Designing a minibinder against a phage head closure protein

The target is a phage head closure protein from Bacillus infantis: MNDILLFPSIVTVEDDLGQTEEIETYSNRVFCEKRPIAQTEFYQAGQAGIKPSRLLVVSVFDYSSQEKLMYNGKEYSVYRIYERPDDKVELYCEVRAGG

The starting minibinder is: SEEERRREEIIRRLDEQERKLEELAKEAGGNEFEREQIRQAFKLVRIIKHKISNPERMEKLLEILKEMVETIIEAVEEEEEEEENQ

This is the structural model for those sequences.
């Protein structure tokens, strides 16, 4: 694995008065590998109205059921996963349109 | 005092990041993802400047802010590359 994706994080900041604020950011850096998406995935996802865009593979130890991620400057939704027997998780991703 | 000098230095570094965010806001245009990330970064700037007095805590948060700004730059640059290839 020689690529990076970002998972979202919530940073909780306590001010001098003891009040807390939450900052949502993409700062959780995780190693990944991009893999080709099989033709059958396009067919099956398309029947559900989903357009597969990326297949990203991460260590199972780095995955905690995140529903979205950022890769190469784009935000993706994770619409399906597959846990492989070699301690990897395949993340099937669809682009999140900004508008 | 030494603590006040540290705070002033950190504020100057925050101002630098804030100027970058203002420029990124112009470049992001109507991209809602980029605008939301910029909004979160500006929120953190305001918290550090006005609600946190301990310099050690300010520096930790400044590092997080710098990472946020780098992530936003990456998103804006990727969008620009896509537009050039269209």
């Amino acid at each position: 694995m020689n690529d990076i994706l970002l998972f979202p994080s919530i940073v909780t900041v306590e001010d001098d008065l003891g009040q807390t604020e939450e900052i949502e950011t993409y700062s959780n850096r995780v190693f990944c590998e991009k893999r080709p998406i099989a033709q059958t995935e396009f067919y099956q996802a398309g029947q559900a109205g989903i357009k597969p865009s990326r297949l990203l593979v991460v260590s199972v130890f780095d995955y905690s059921s995140q529903e979205k991620l950022m890769y190469n400057g784009k935000e993706y939704s994770v619409y399906r996963i597959y846990e492989r027997p070699d301690d990897k998780v395949e993340l099937y991703c669809e682009v999140r349109a900004g508008g | 005092s030494e603590e006040e000098r540290r705070r002033e230095e950190i504020i100057r570094r925050l101002d630098e990041q804030e100027r970058k965010l203002e420029e990124l806001a112009k470049e992001a245009g109507g991209n809602e993802f980029e605008r939301e990330q910029i909004r979160q970064a500006f929120k953190l700037v305001r918290i550090i400047k006005h609600k946190i007095s301990n310099p050690e805590r300010m520096e930790k948060l400044l590092e997080i802010l710098k990472e946020m700004v780098e992530t936003i730059i990456e998103a804006v640059e990727e969008e620009e590359e896509e537009e050039e290839n269209q």

All structures and outcomes here are computed, and none has been confirmed by experiment.

The first round swaps binder Gln40 to Leu and Leu44 to Lys, both in helix 2. Basically, this pushes predicted binding far downward. Gln40 hydrogen-bonds to the backbone of target Glu24 and Leu44 rests against target Ile23, whereas the variant cannot be placed reliably. Removing a hydrogen bond and putting charge beside a hydrophobic residue could each hurt.

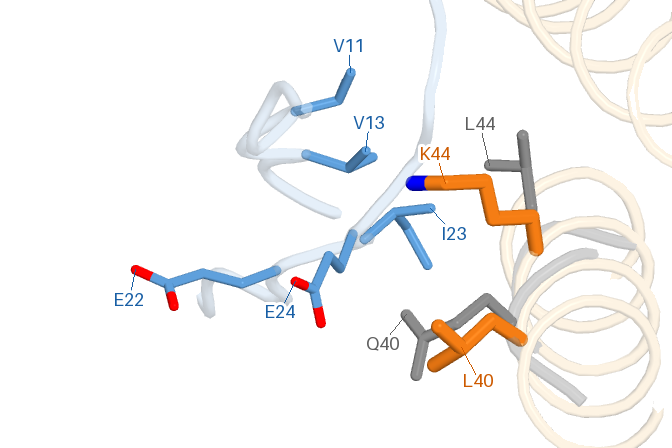
Gln40 to Leu and Leu44 to Lys, overlaid on the parent's pose near target Ile23 and Glu24, with old side chains gray, new ones orange and target residues blue. These views use one predicted model apiece and draw its polar contacts as dashes; the text follows the consensus of the predictions, so the two can differ.

In the variant with Glu36 to Arg and Ile47 to Leu, both in helix 2, predicted recognition improves, and this becomes the parent. Glu36 has no stable contact, but Arg36 forms a salt bridge with target Glu75, despite the target's positive Lys68 and Arg96 nearby. Leu47 keeps isoleucine's contact with target Glu21 and adds Val13 and Ile23. Either gain could outweigh the contacts shed by binder Gln40 and Lys51.

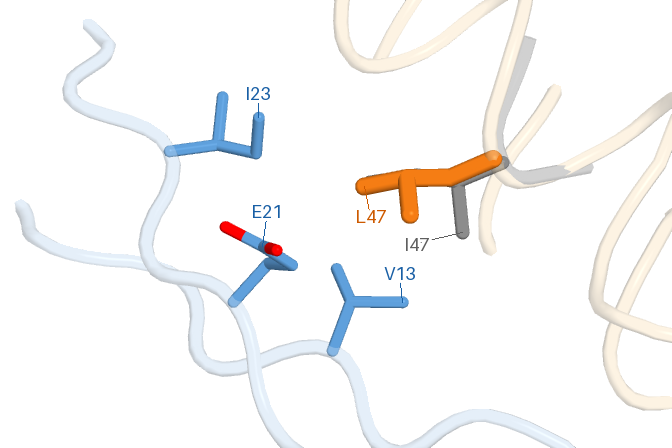
Ile47 to Leu, with target Val13, Glu21 and Ile23.

With Glu32 to Leu and Gln37 to Arg in helix 2, the binder is expected to bind less tightly. Position 32 only grazes the target either way. Arg37 turns glancing contacts into packing against target Tyr26 and a salt bridge to Glu75, but binder Phe33 leaves target Tyr26, Met70 and Glu75 for residues 96 to 98. That displacement may cost more than the bridge earns.

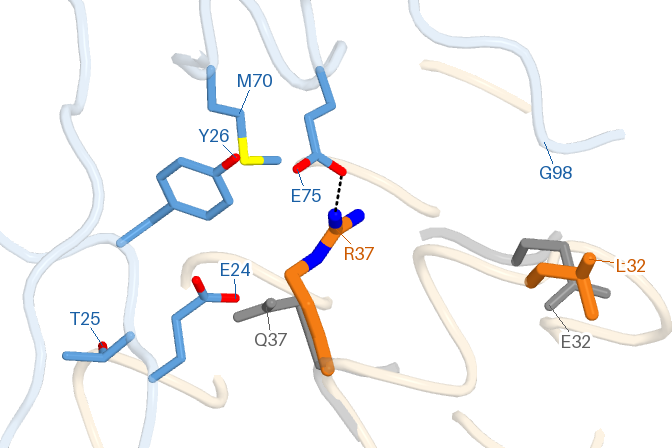
Gln37 to Arg and Glu32 to Leu, with target Tyr26, Met70, Glu75 and Gly98.

Swapping two loop residues, Asn31 to Leu and Ser53 to Tyr, lowers predicted binding. Position 31 loses a faint contact with target Gly98. Tyr53 keeps the backbone hydrogen bond to target Asp16 but trades serine's side-chain bond for packing, probably a poor exchange beside a carboxylate.

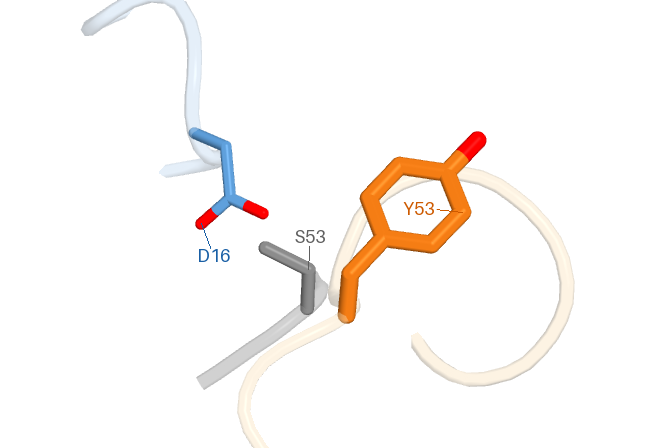
Ser53 to Tyr, with target Asp16.

The next round combines Leu47 to Phe, Ile52 to Val in the following loop, and Glu78 to Gln and Glu82 to Ser in helix 3. Predicted recognition is far poorer than the parent's. The larger Phe47 gives up target Ile23 and reaches Glu14 and Asp15, while position 52 stays marginal. Both glutamate positions lose target Lys74, including Glu82's salt bridge, and binder Ile64 leaves target Val11. The damage is too widespread to pin on one swap.

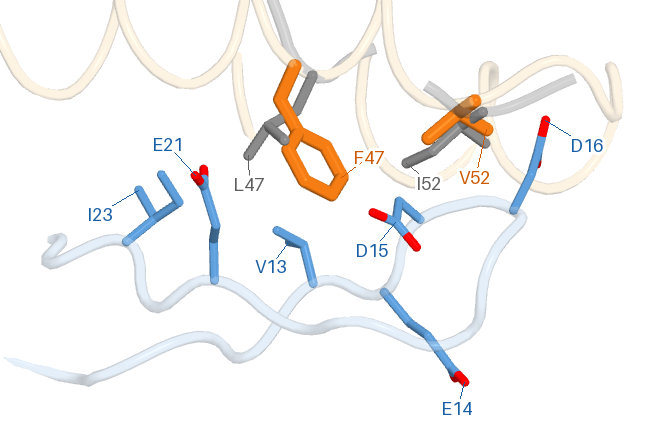
Leu47 to Phe and Ile52 to Val, with target Val13, Glu14, Asp15 and Ile23.

With Asn31 to Asp, Lys43 to Arg and Lys51 to Gly in helix 2, and Val76 to Ile in helix 3, binding is expected to weaken. Arg43 retains lysine's salt bridge to target Glu21 and hydrogen bond to the Glu22 backbone, though binder Leu44 loses target Ile23. Neither Asp31 nor Ile76 holds a contact. Gly51 preserves the backbone bond to target Asp16, but glycine may loosen the helix end.

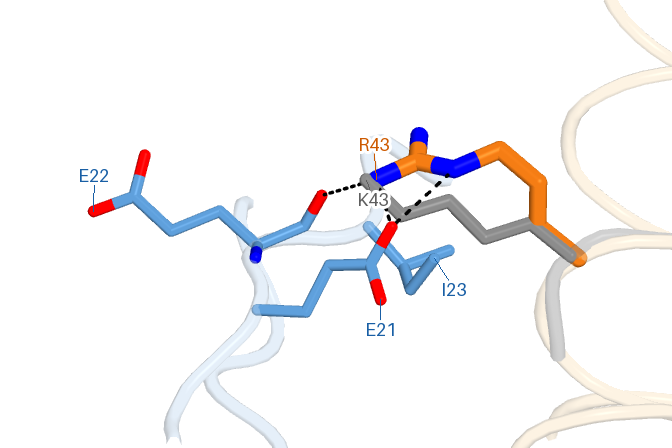
Lys43 to Arg, with target Glu21, Glu22 and Ile23.

Phe33 to Asp in helix 2, together with Ile52 to Val, pushes predicted binding downward. Phenylalanine covers target Tyr26, Met70 and Glu75, while aspartate keeps only Glu75, whose charge repels it. Position 52 hardly changes its contacts, so losing the ring is the likelier cause.

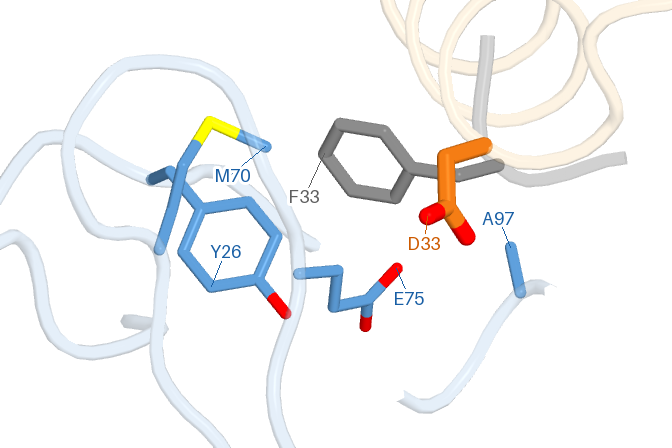
Phe33 to Asp, with target Tyr26, Met70 and Glu75.

In the variant with Lys51 to Tyr and, in helix 3, Met68 to Trp, predicted recognition is much poorer. Tyr51 still bonds to the target's Asp16 backbone, and Trp68 still meets target Ile23 and Thr25. Elsewhere, however, binder Lys43 loses target Glu22 and binder Thr71 loses target Met70, as though the bulky indole wedges the surfaces apart.

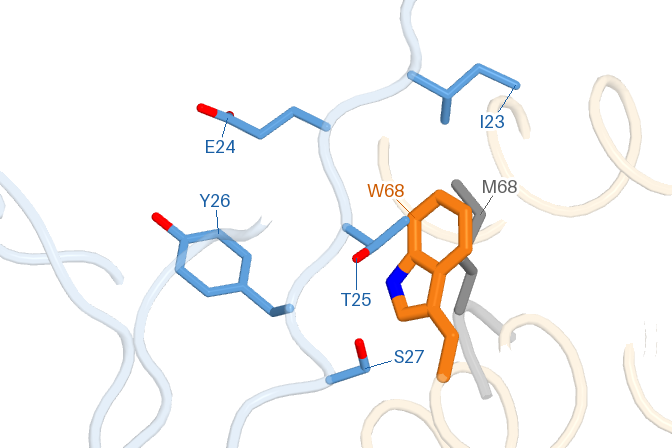
Met68 to Trp, with target Ile23 and Thr25.

With Leu47 to Met and, in helix 3, Glu74 to Val, the binder is expected to bind about as tightly as the parent, which stays. Met47 drops target Ile23, and Val74 loses target Met70 and only brushes Gly73. New contacts from binder Lys51 to target Asp15 and binder Ala75 to target Gly73 may compensate.

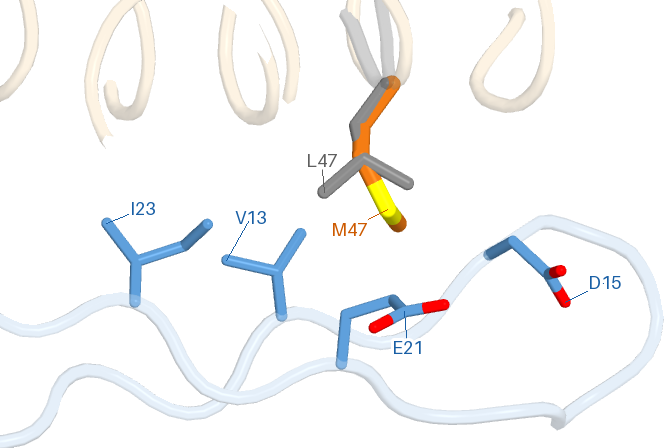
Leu47 to Met, with target Val13, Asp15, Glu21 and Ile23.

Met68 to Phe and Glu82 to Val together reduce predicted binding. Phe68 keeps target Thr25 but not Ile23, and Val82 cannot form the salt bridge to target Lys74. Despite new contacts along helix 3, the links to target Glu22 and Met70 go, as they do with tryptophan, suggesting that flexible methionine fits better than a ring.

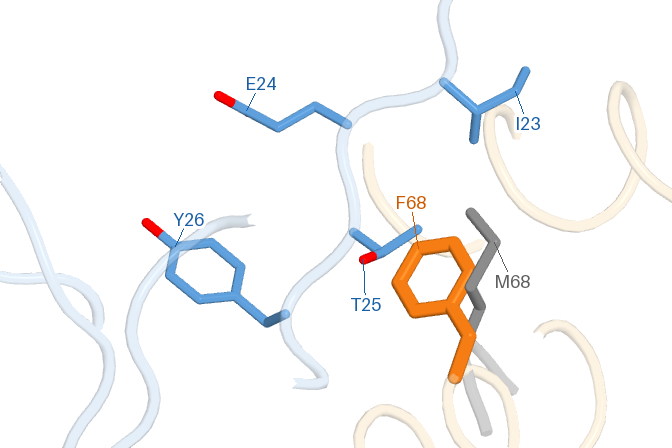
Met68 to Phe, with target Ile23 and Thr25.

With Gln37 to Lys, Glu74 to Met, Glu78 to Arg and Glu82 to Met, predicted recognition is poorer. Lys37 gains a salt bridge to target Glu24, but binder Gln40 and Lys43 lose their hydrogen bonds to that strand. Met74 makes only light contact, Arg78 approaches the like-charged target Arg54, and Met82 touches target Lys74 without pairing with its charge. This end of helix 3 seems better left acidic.

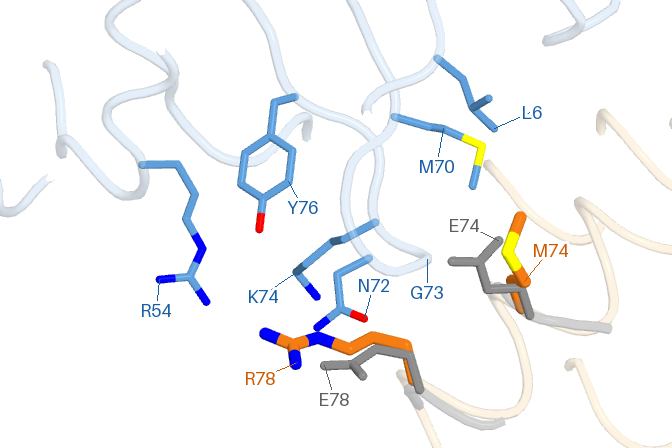
Glu78 to Arg and Glu74 to Met, with target Arg54, Gly73 and Lys74.

With Gln17 to Glu in helix 1 and Glu67 to Asp in helix 3, the binder is expected to bind more tightly, and this becomes the parent. Position 17 makes no lasting contact either way. Glu67 only skims target Ser27, whereas the shorter Asp67 forms a salt bridge with target Arg29. That is the likely source of the gain, though neither swap is tried alone.

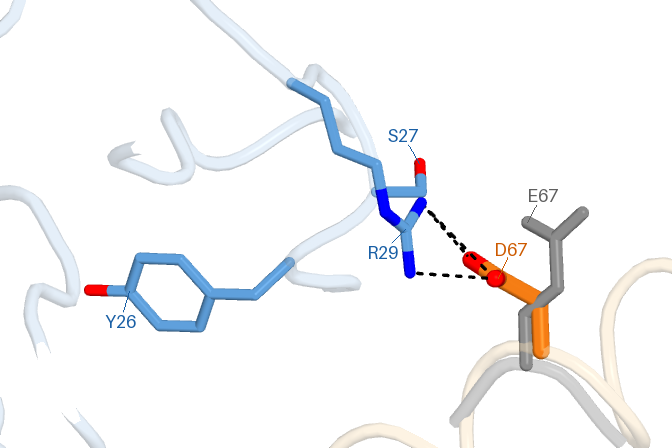
Glu67 to Asp, with target Ser27 and Arg29.

Lys43 to Arg and Lys51 to Gly, now on their own, push predicted binding downward. Arg43 again keeps lysine's polar contacts, Gly51 keeps the backbone bond, and binder Leu44 loses target Ile23. These small changes leave the cause open.

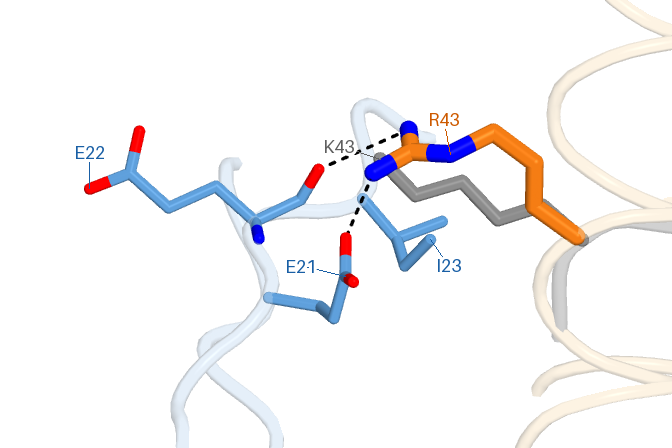
Lys43 to Arg, with target Glu21, Glu22 and Ile23.

In the variant with Gln37 to Leu and Lys43 to Arg, predicted recognition roughly equals that of the parent, which is retained. Leu37 lies against target Tyr26, as glutamine does in this parent, and Arg43 behaves as before, with the same loss at binder Leu44. Since arginine is tolerated here, Gly51 is the likelier liability in the earlier rounds, unless Leu37 masks a cost.

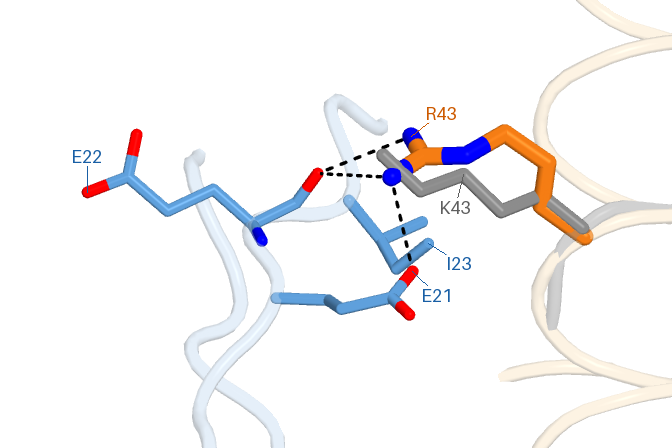
Lys43 to Arg, beside target Glu21, Glu22 and Ile23.

With Glu70 to Gln and Glu83 to Ala in helix 3, the binder is expected to bind less tightly. Neither position engages the target before or after, so the contacts offer no explanation.

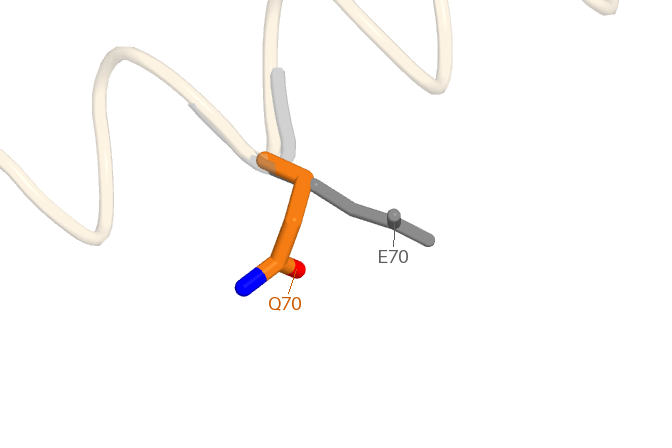
Glu70 to Gln, with no target residue near enough to draw.

Glu4 to Asp in helix 1 and Phe42 to Met in helix 2, combined with Gln37 to Leu and Lys43 to Arg, push predicted binding upward, and all four are kept. Leu37 and Arg43 repeat their earlier contacts. That pair alone is about neutral on this parent, so the gain appears to need Asp4, Met42 or both. Neither has a stable target contact, so any effect is presumably indirect, perhaps through the binder's own packing.

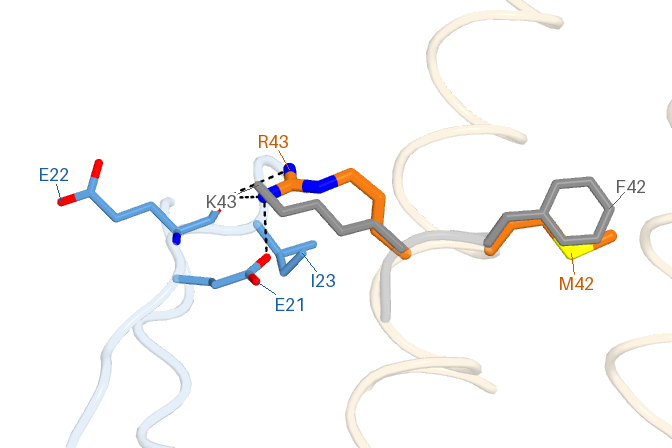
Lys43 to Arg and Phe42 to Met, with target Glu21, Glu22 and Ile23.

This variant is the best overall, with a confidently modelled interface and predicted binding far above the start: SEEDRRREEIIRRLDEEERKLEELAKEAGGNEFERRLIRQAMRLVRLIKHKISNPERMEKLLEILKDMVETIIEAVEEEEEEEENQ

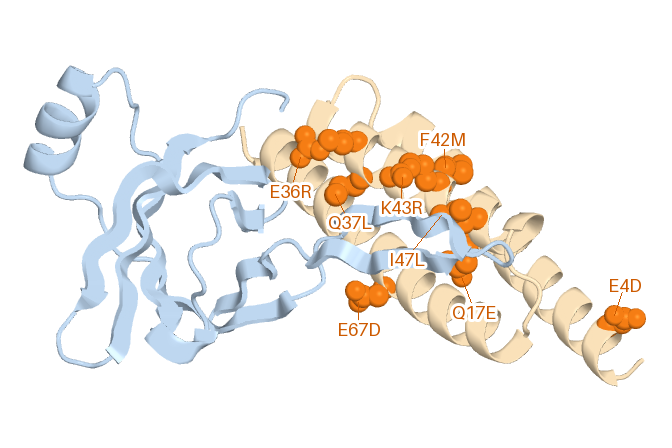
The final complex, target pale blue and binder pale orange, with side chains changed from the start as orange spheres.

The predictions favor a binder that covers the target's hydrophobic strand residues with moderately sized side chains: Leu47 against target Val13 and Ile23, Met68 against Ile23 and Thr25, Leu61 against Val13 and Ile64 against Val11. The place for an aromatic ring is binder position 33, over target Tyr26 and Met70.

Around this core, they favor hydrogen bonds from binder Gln40 to the target's Glu24 backbone and from binder Ser53 to target Asp16. They also favor complementary charges: binder Arg36, Arg43 (or lysine) and Arg57 opposite target Glu75, Glu21 and Asp16, and binder Asp67 and Glu82 opposite target Arg29 and Lys74. Because every swap comes in combination, the warnings are inferences, but the predictions argue against rings at binder positions 47, 53 and 68, charge at 33 or 44, glycine at 51, and stripping the acids from the end of helix 3.